Researcher: The target is an HPF/RaiA family ribosome-associated protein from a Deltaproteobacteria bacterium, possibly a single domain of it.

Target sequence: MVTSGKRDGVVVDAPRNASPRQQEELGAFARHCIHRIEKELGTHDRWAIRISTTASGYTSYVEVHHLGVMLEMSGTGADGELATLDAMVRVEQLLRERRG

Starting antibody Fv, with heavy (HC) and light (LC) chains each numbered sequentially: VH: EVQLQESGPSLVKPSQTLSLTCSVTGDSITHDRWSWIRKFPGNKLEYMGYISNSGGAHYHPSLKSRISITRDTSKNQYYLQLNSVTTEDTATYYCARGSMDYWGQGTSVTVSS VL: DIVLTQSPATLSVTPGDSVSLSCRASQSVRELVHWYQQKSHESPRLLIKYIDYKLSGIPSRFSGSGSGTDFTLSINSVETEDFGMYFCQQMLNGLTTFGGGTKLEIK

The predicted pose of the binder on its target:
């Protein structure tokens, strides 16, 4: 099962006051972003995404764990999807830099 | 299911203020940003601006001098005011959730003497 | 302002044809491109976000691709329900603009 750890190893926490629908939507979007990255760079052991509100919008904090190494990035945006996309673009850049 | 419904006048005279209401059900307006968009005759769409999850308004620069977007969280509604309208403001006005996956039906507004 | 140029303006096809609709940005908009369908007397319907993220309930015949400045909406085997207007949208730096649209019509 090449991707079984991906499904079990992805945790997405929506903002504290998010509705169940918003939690589902943000989770699905985050998983889409992960799929896009892993299609090019290979599967990773665990992902954790935490999306929170700020005074000026949203922050998304992304951790990725692979072979005992943890990398992390934050992103910001006017909504949870934009913040998550910003974080994922940054984490993808970091993963590409460390691929050797 | 998230639903948005625009309401307001269908006819406004030049120089007056256009005021529209978007009523939201199925989601709290404090949990996302909420937008106003309009479609001109000839199928041109214009993004007008949004109100953030915290209540801060953000406007397209071309409208900034005339537009106001506000909300009432107790009614789960947000509002558009567009001042000093001209016939060029004739359009169908839409409200939409911030990711624009849910839109209202639209309300047709004509600006005419 | 970032200008989005959609081509062609009108595309006349027979059901079953496969088509590609183009959206070109005047500068890079990274991955911040969405696609909408709008049929007569209806509000716009979001089909695809962020180049290629297809929303739940959108038929498999729709797909998106592209990068930077050139983006494509593809419809594989057009059905009669697909006729209408298609718009692209960019959201770079909070300044949102729409393309002028492509009308997909029956031949």
């Amino acid at each position: 099962m090449v991707t079984s750890g991906k499904r079990d190893g992805v945790v997405v926490d929506a903002p504290r006051n998010a509705s169940p629908r918003q939690q589902e939507e943000l989770g699905a979007f985050a998983r889409h972003c992960i799929h896009r990255i892993e299609k090019e760079l290979g599967t990773h052991d665990r992902w954790a995404i935490r999306i929170s509100t700020t005074a000026s919008g949203y922050t998304s904090y992304v951790e990725v764990h692979h072979l005992g190494v943890m990398l992390e990035m934050s992103g910001t945006g006017a909504d949870g999807e934009l913040a998550t996309l910003d974080a994922m673009v940054r984490v993808e850049q970091l993963l590409r830099e460390r691929r050797g | 299911e998230v639903q948005l419904q625009e309401s307001g006048p269908s006819l406004v005279k030049p120089s007056q203020t256009l005021s529209l209401t978007c009523s939201v059900t199925g989601d709290s307006i404090t949990h996302d940003r909420w937008s106003w968009i309009r479609k001109f005759p000839g199928n041109k769409l214009e993004y007008m601006g949004y109100i953030s999850n915290s209540g801060g308004a953000h406007y397209h620069p071309s409208l900034k001098s005339r537009i106001s977007i506000t909300r009432d969280t107790s009614k789960n509604q947000y509002y558009l005011q567009l001042n000093s309208v001209t016939t060029e403001d004739t359009a169908t006005y839409y409200c939409a959730r911030g990711s624009m996956d849910y839109w209202g039906q639209g309300t047709s507004v004509t600006v005419s003497s | 302002d970032i200008v989005l140029t959609q081509s062609p303006a009108t595309l006349s096809v027979t059901p079953g044809d496969s088509v590609s609709l183009s959206c070109r940005a005047s500068q890079s908009v990274r991955e911040l491109v969405h696609w909408y369908q709008q049929k007569s007397h209806e509000s716009p319907r979001l089909l695809i976000k962020y180049i290629d993220y297809k929303l739940s309930g959108i038929p498999s015949r729709f797909s998106g691709s592209g990068s930077g400045t050139d983006f494509t909406l593809s419809i594989n085997s057009v059905e009669t329900e697909d006729f209408g207007m298609y718009f692209c949208q960019q959201m770079l730096n909070g300044l949102t603009t729409f393309g002028g649209g492509t009308k997909l019509e029956i031949k």

Modeller: All structures and outcomes here are computed predictions, untested by experiment.

Researcher: What does HC Arg33Pro with LC Tyr50Arg do?

Modeller: Predicted binding is greatly reduced, and no reliable complex emerges. HC Arg33, in CDR-H1, formed a salt bridge with target Asp79, while LC Tyr50, in CDR-L2, lay against target Phe29, Glu81, Leu82 and Leu85. Proline cannot supply that charge, and arginine probably suits the largely hydrophobic patch poorly. Either could be responsible.

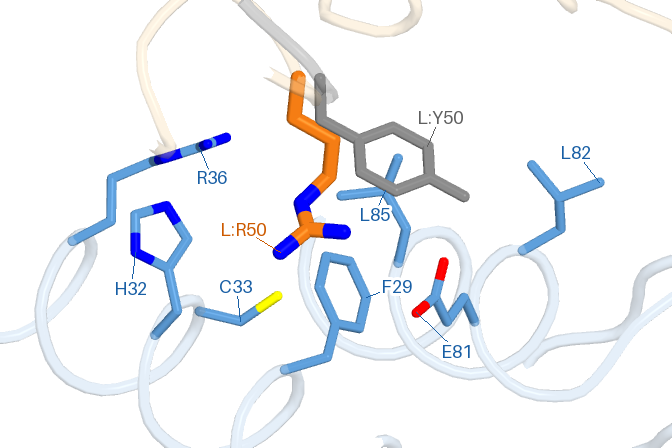
LC Tyr50Arg overlaid on the earlier pose near target Phe29, Glu81, Leu82 and Leu85, with the old side chain gray, the new one orange and target residues blue. In every panel, a dashed line is a polar contact in that particular model; only those that persist from model to model count as bonds in the text.

Researcher: And LC Glu31Leu?

Modeller: This design is predicted to bind more tightly and becomes the parent sequence. The CDR-L1 residue trades a salt bridge with target Arg36 for packing against target Leu85, and LC Tyr50 gains a hydrogen bond to target Glu81. Covering hydrophobic surface seems worth more here than the charge pair.

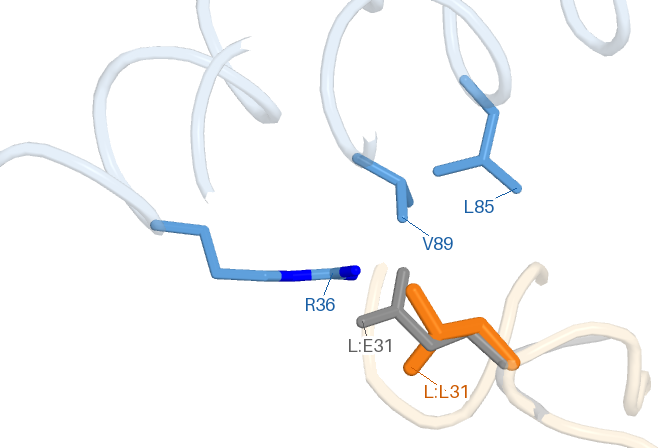
LC Glu31Leu beside target Arg36, Leu85 and Val89.

Researcher: What about HC Asp27Gly/Asn53Leu with LC Leu31Ile/Asp52Ser?

Modeller: The combination is predicted to be severely damaging, leaving the binding mode uncertain. LC Asp52 had a salt bridge to target Arg36 and a hydrogen bond to target His32. Losing its charge is a plausible cause, but HC Asn53 and LC Leu31 also touched the target, at Tyr58 and Leu85 respectively.

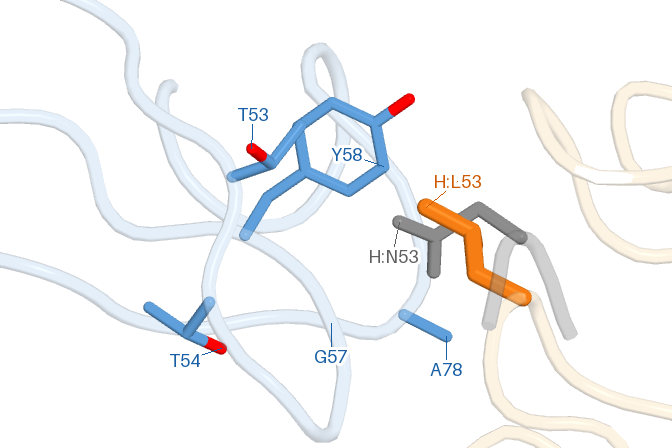
HC Asn53Leu near target Thr53, Thr54, Gly57 and Tyr58.

Researcher: How does HC His31Thr with LC Tyr53Phe fare?

Modeller: Predicted binding is improved, and both substitutions enter the parent sequence. HC Thr31 loses histidine's hydrogen bond to the target Asn17 backbone, but still rests against that residue and hydrogen-bonds to target Gln22 and Tyr58. LC Phe53 keeps the ring contacts with target Phe29 and His32 and adds Ala28, a sensible setting for a nonpolar ring. Neither can be credited alone.

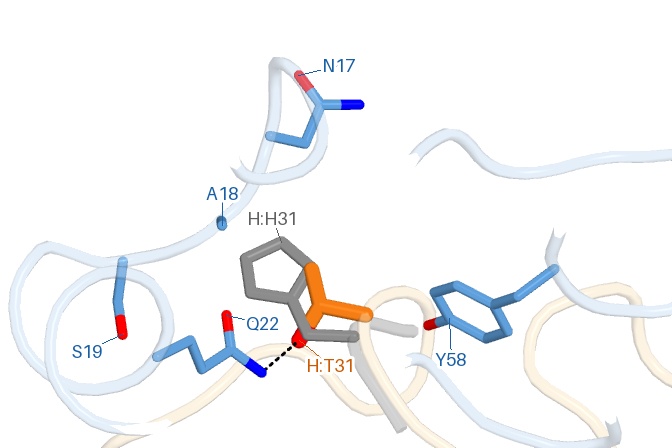
HC His31Thr among target Asn17, Gln22 and Tyr58.

Researcher: Suppose we take HC Gly26Tyr with LC Tyr50Val.

Modeller: That design is predicted to bind more weakly. LC Val50 reaches only target Phe29, apparently too short to span across to Glu81, Leu82 and Leu85. HC Tyr26 finds no lasting contact, and its neighbour Asp27 loses a salt bridge to target Arg21.

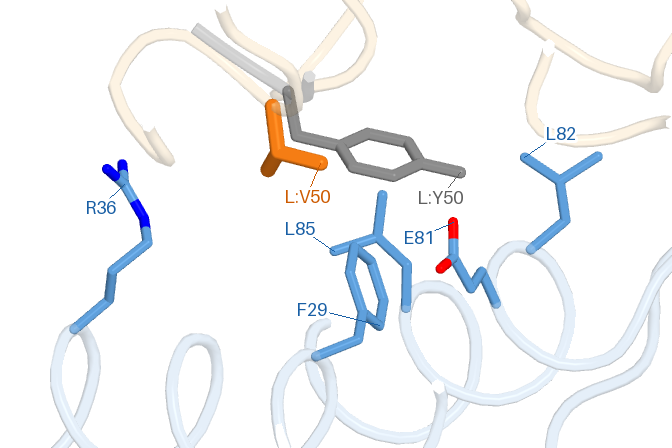
LC Tyr50Val facing target Phe29, Glu81, Leu82 and Leu85.

Researcher: What happens with HC Arg33Lys/Gly98Asn/Tyr102Pro and LC Phe53Trp?

Modeller: Predicted binding is reduced. HC Lys33 keeps the salt bridge to target Asp79 but stops packing against Ala78. The two CDR-H3 substitutions add no firm contact, and LC Trp53 covers the same residues as phenylalanine. HC Asp27 and Thr31 also lose polar contacts, so the cost may be spread around.

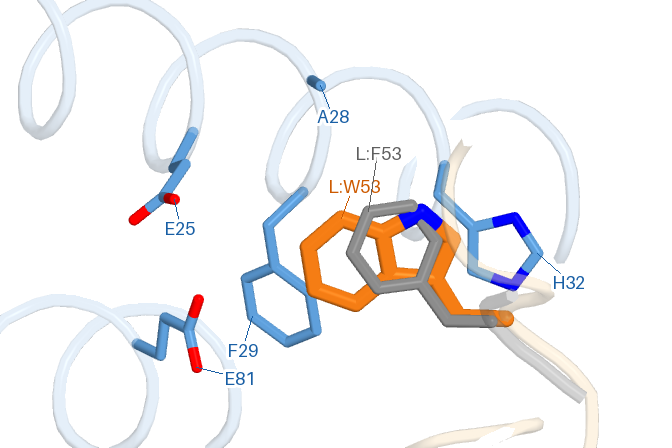
LC Phe53Trp against target Ala28, Phe29 and His32.

Researcher: And HC Asp32Ser/Arg33Phe/Ser52Leu with LC Arg30Gln?

Modeller: Together they are predicted to be advantageous, and all four carry forward. HC Ser32 removes a negative charge near target Asp79. HC Phe33 gives up the salt bridge but lies across target Ala78, Asp79 and Leu82, while HC Leu52 in CDR-H2 newly reaches Ala78. LC Gln30 makes no stable contact. Less repulsion and more nonpolar packing could both contribute.

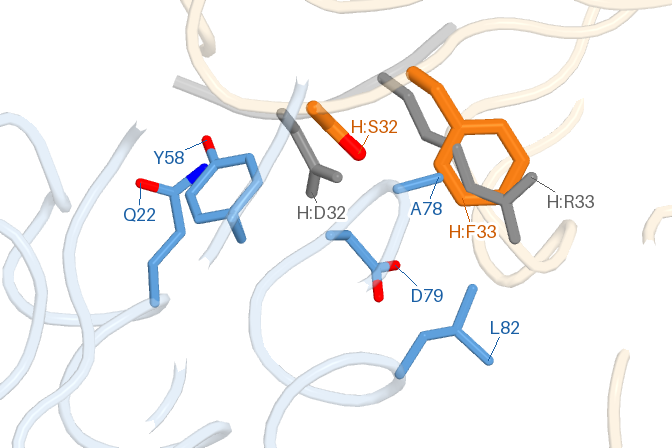
HC Arg33Phe and Asp32Ser near target Tyr58, Ala78, Asp79 and Leu82.

Researcher: What comes of HC Asn53His/Met100Pro with LC Val33Leu?

Modeller: Tighter binding is predicted, making this the parent sequence. HC Asn53 only grazed the target in the previous parent sequence. Histidine settles against target Thr53, Gly57 and Tyr58 and hydrogen-bonds to the backbone of Thr54 and Gly57, as a polar ring can along an exposed loop. The other two substitutions make no lasting target contact, though they might act indirectly.

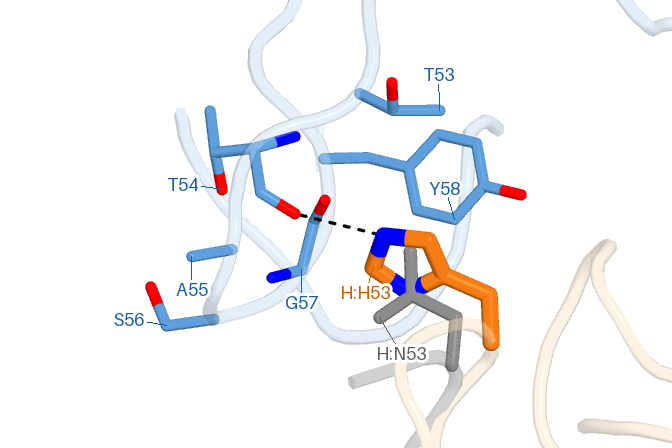
HC Asn53His alongside target residues Thr53 to Tyr58.

Researcher: How about HC Phe33Tyr with LC Leu31Asp/Phe53Glu?

Modeller: This is predicted to bind far more weakly, without a dependable docking position. Both LC substitutions put carboxylates where hydrophobic side chains covered the target, at Leu85 and around Phe29. Burying those charges is probably costly, although the hydroxyl added at HC position 33 could also matter.

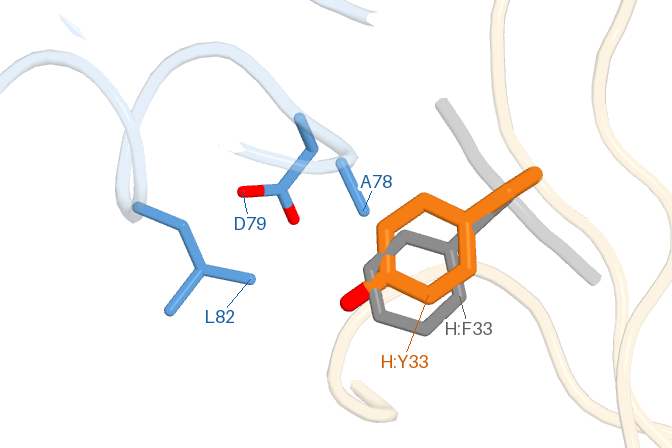
HC Phe33Tyr overlaid on the earlier pose beside target Ala78, Asp79 and Leu82.

Researcher: What does HC Ser54Phe do?

Modeller: It is predicted to be tolerated, with about the same binding, so the parent sequence stays. A hydrogen bond to the target Ala55 backbone gives way to packing against Ala55 and Ser56, apparently an even exchange.

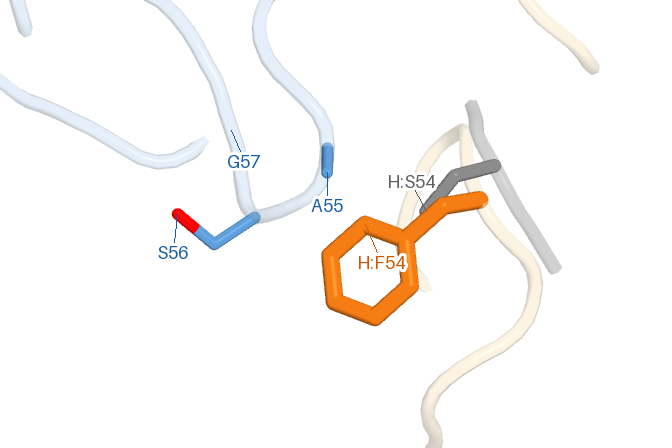
HC Ser54Phe beside target Ala55, Ser56 and Gly57.

Researcher: And HC Phe33Tyr with LC Asp52Arg/Phe53Val?

Modeller: Predicted binding is sharply reduced, and the antibody cannot be placed reliably. LC Arg52 would bring a positive charge to target Arg36, formerly its salt-bridge partner, and LC Val53 removes the ring from target Phe29 and His32. HC Tyr33 again comes with other changes, so its own effect remains unknown.

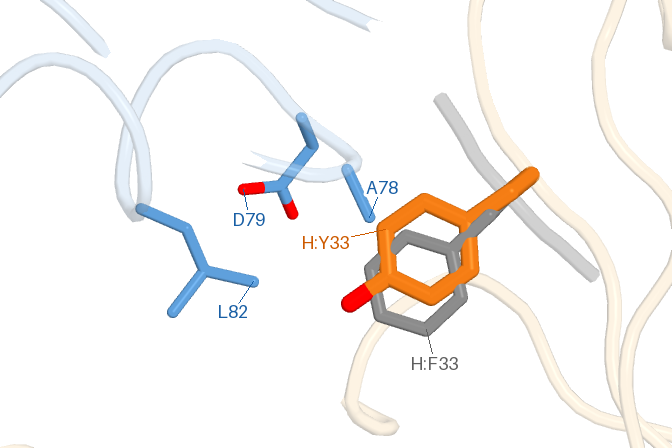
HC Phe33Tyr superimposed on the earlier pose near target Ala78, Asp79 and Leu82.

Researcher: What about HC Ser54Met with LC Phe53Tyr?

Modeller: Predicted binding is essentially unchanged, and neither is kept. HC Met54 swaps the hydrogen bond to target Ala55 for packing there. LC Tyr53 loses target Ala28 but retains Phe29 and His32, suggesting that the ring matters more than whether it carries a hydroxyl.

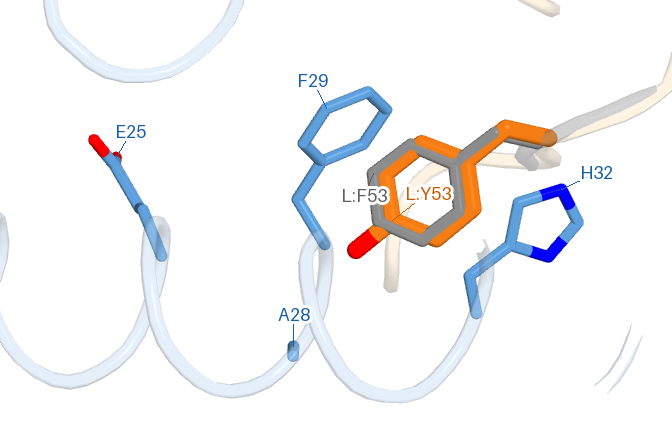
LC Phe53Tyr near target Ala28, Phe29 and His32.

Researcher: How does HC Ser32Met fare?

Modeller: It is predicted to bind more tightly and joins the parent sequence. Serine offered just a backbone hydrogen bond to target Tyr58. Methionine preserves that and packs against target Gln22 and Asp79, probably filling the space between them without aspartate's repulsion. HC Asp27 also gains a hydrogen bond to target Ser19.

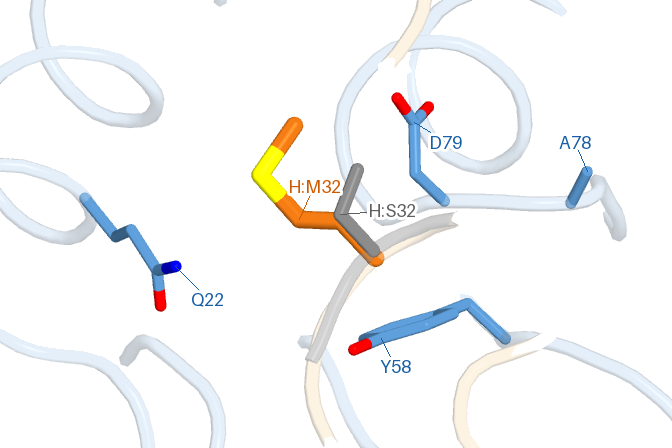
HC Ser32Met among target Gln22, Tyr58, Ala78 and Asp79.

Researcher: What is the effect of HC Asp27Glu/Phe33His/Gly98Val?

Modeller: The set is predicted to be very damaging. HC Glu27 keeps a hydrogen bond to target Gln22 but loses Ser19 and the Arg21 salt bridge, so charge alone seems insufficient. HC His33 gains target Tyr58 and a hydrogen bond to the Ala78 backbone, but leaves Leu82. HC Val98 only skims target Asp79, while HC Met32 loses its packing there.

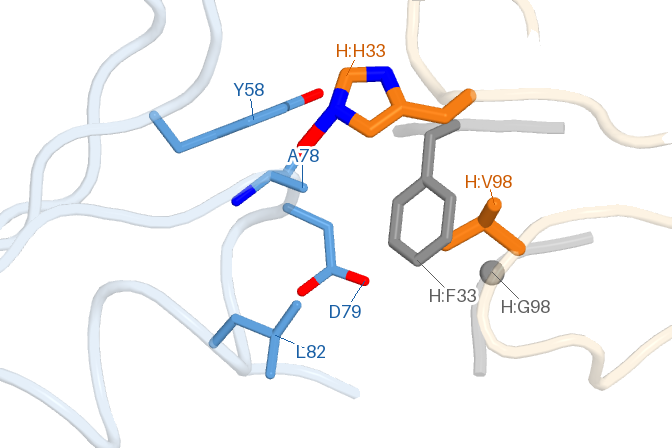
HC Phe33His and Gly98Val near target Tyr58, Ala78, Asp79 and Leu82.

Researcher: And HC Asp27Phe/Leu52Arg with LC Tyr50Leu/Phe53Trp?

Modeller: Much weaker binding is predicted. HC Phe27 replaces a polar network with mere packing against target Arg21 and Gln22, and HC Arg52 leaves target Ala78. LC Leu50 keeps target Phe29 and gains a backbone hydrogen bond to Arg36, but loses Glu81, Leu82 and Leu85. LC Trp53 again reaches nothing new.

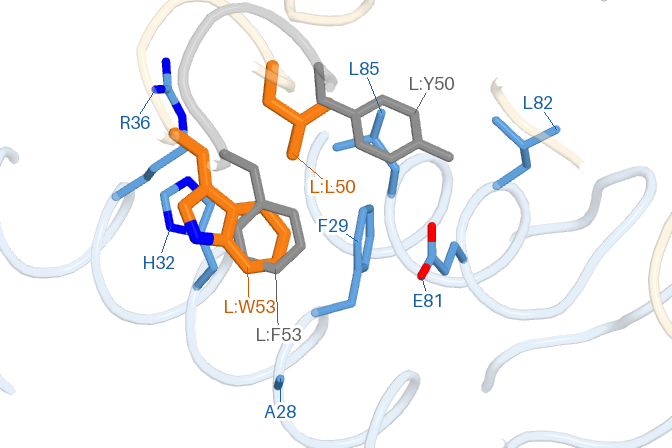
LC Tyr50Leu and Phe53Trp near target Phe29, His32, Glu81, Leu82 and Leu85.

Researcher: What does HC Gly98Tyr do?

Modeller: Predicted binding is greatly reduced. Glycine lay just within reach of target Asp79, and tyrosine only brushes Asp79 and Leu82. Meanwhile HC Met32 and Phe33 stop packing against Asp79, and HC Asp27 against target Gln22. The bulk in CDR-H3 may push CDR-H1 out of place.

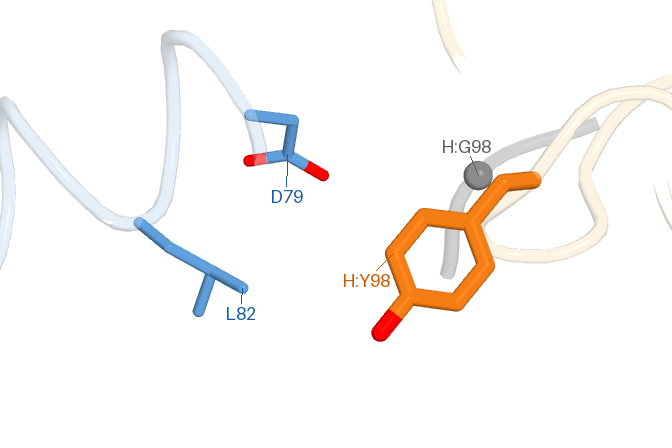
HC Gly98Tyr beside target Asp79 and Leu82.

Researcher: Which design is best overall?

Modeller: The parent sequence reached with HC Ser32Met, which is predicted to bind far more tightly than the start, with a confidently modelled interface. It carries HC His31Thr/Asp32Met/Arg33Phe/Ser52Leu/Asn53His/Met100Pro and LC Arg30Gln/Glu31Leu/Val33Leu/Tyr53Phe.

Final sequence: VH: EVQLQESGPSLVKPSQTLSLTCSVTGDSITTMFWSWIRKFPGNKLEYMGYILHSGGAHYHPSLKSRISITRDTSKNQYYLQLNSVTTEDTATYYCARGSPDYWGQGTSVTVSS VL: DIVLTQSPATLSVTPGDSVSLSCRASQSVQLLLHWYQQKSHESPRLLIKYIDFKLSGIPSRFSGSGSGTDFTLSINSVETEDFGMYFCQQMLNGLTTFGGGTKLEIK

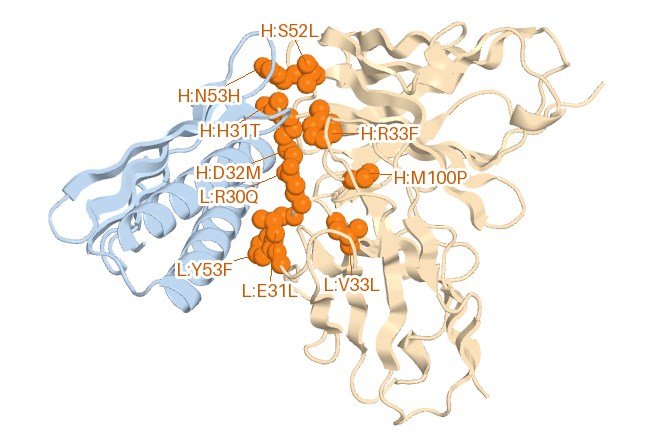
The final complex, with the target pale blue, the binder pale orange and side chains that differ from the start as orange spheres.

Researcher: What does this target want from a binder?

Modeller: The predictions favor nonpolar cover over the target's helical face: LC Tyr50 spanning Phe29, Leu82 and Leu85, an aromatic ring at LC 53, and leucine at LC 31. Around target Ala78 and Asp79 they favor uncharged packing from HC Met32, Phe33 and Leu52.

Polar contacts surround that core. HC Asp27 pairs with target Arg21, HC Arg97 with target Glu25, LC Lys49 with target Glu81 and LC Asp52 with target Arg36, while HC His53 hydrogen-bonds to the target's loop backbone. HC 54 tolerates larger side chains without benefit.

The predictions argue against bulk at HC 98. Less certainly, since these changes came in groups, they disfavor shortening LC Tyr50, placing charges on the hydrophobic patch, and replacing HC Asp27 or LC Asp52.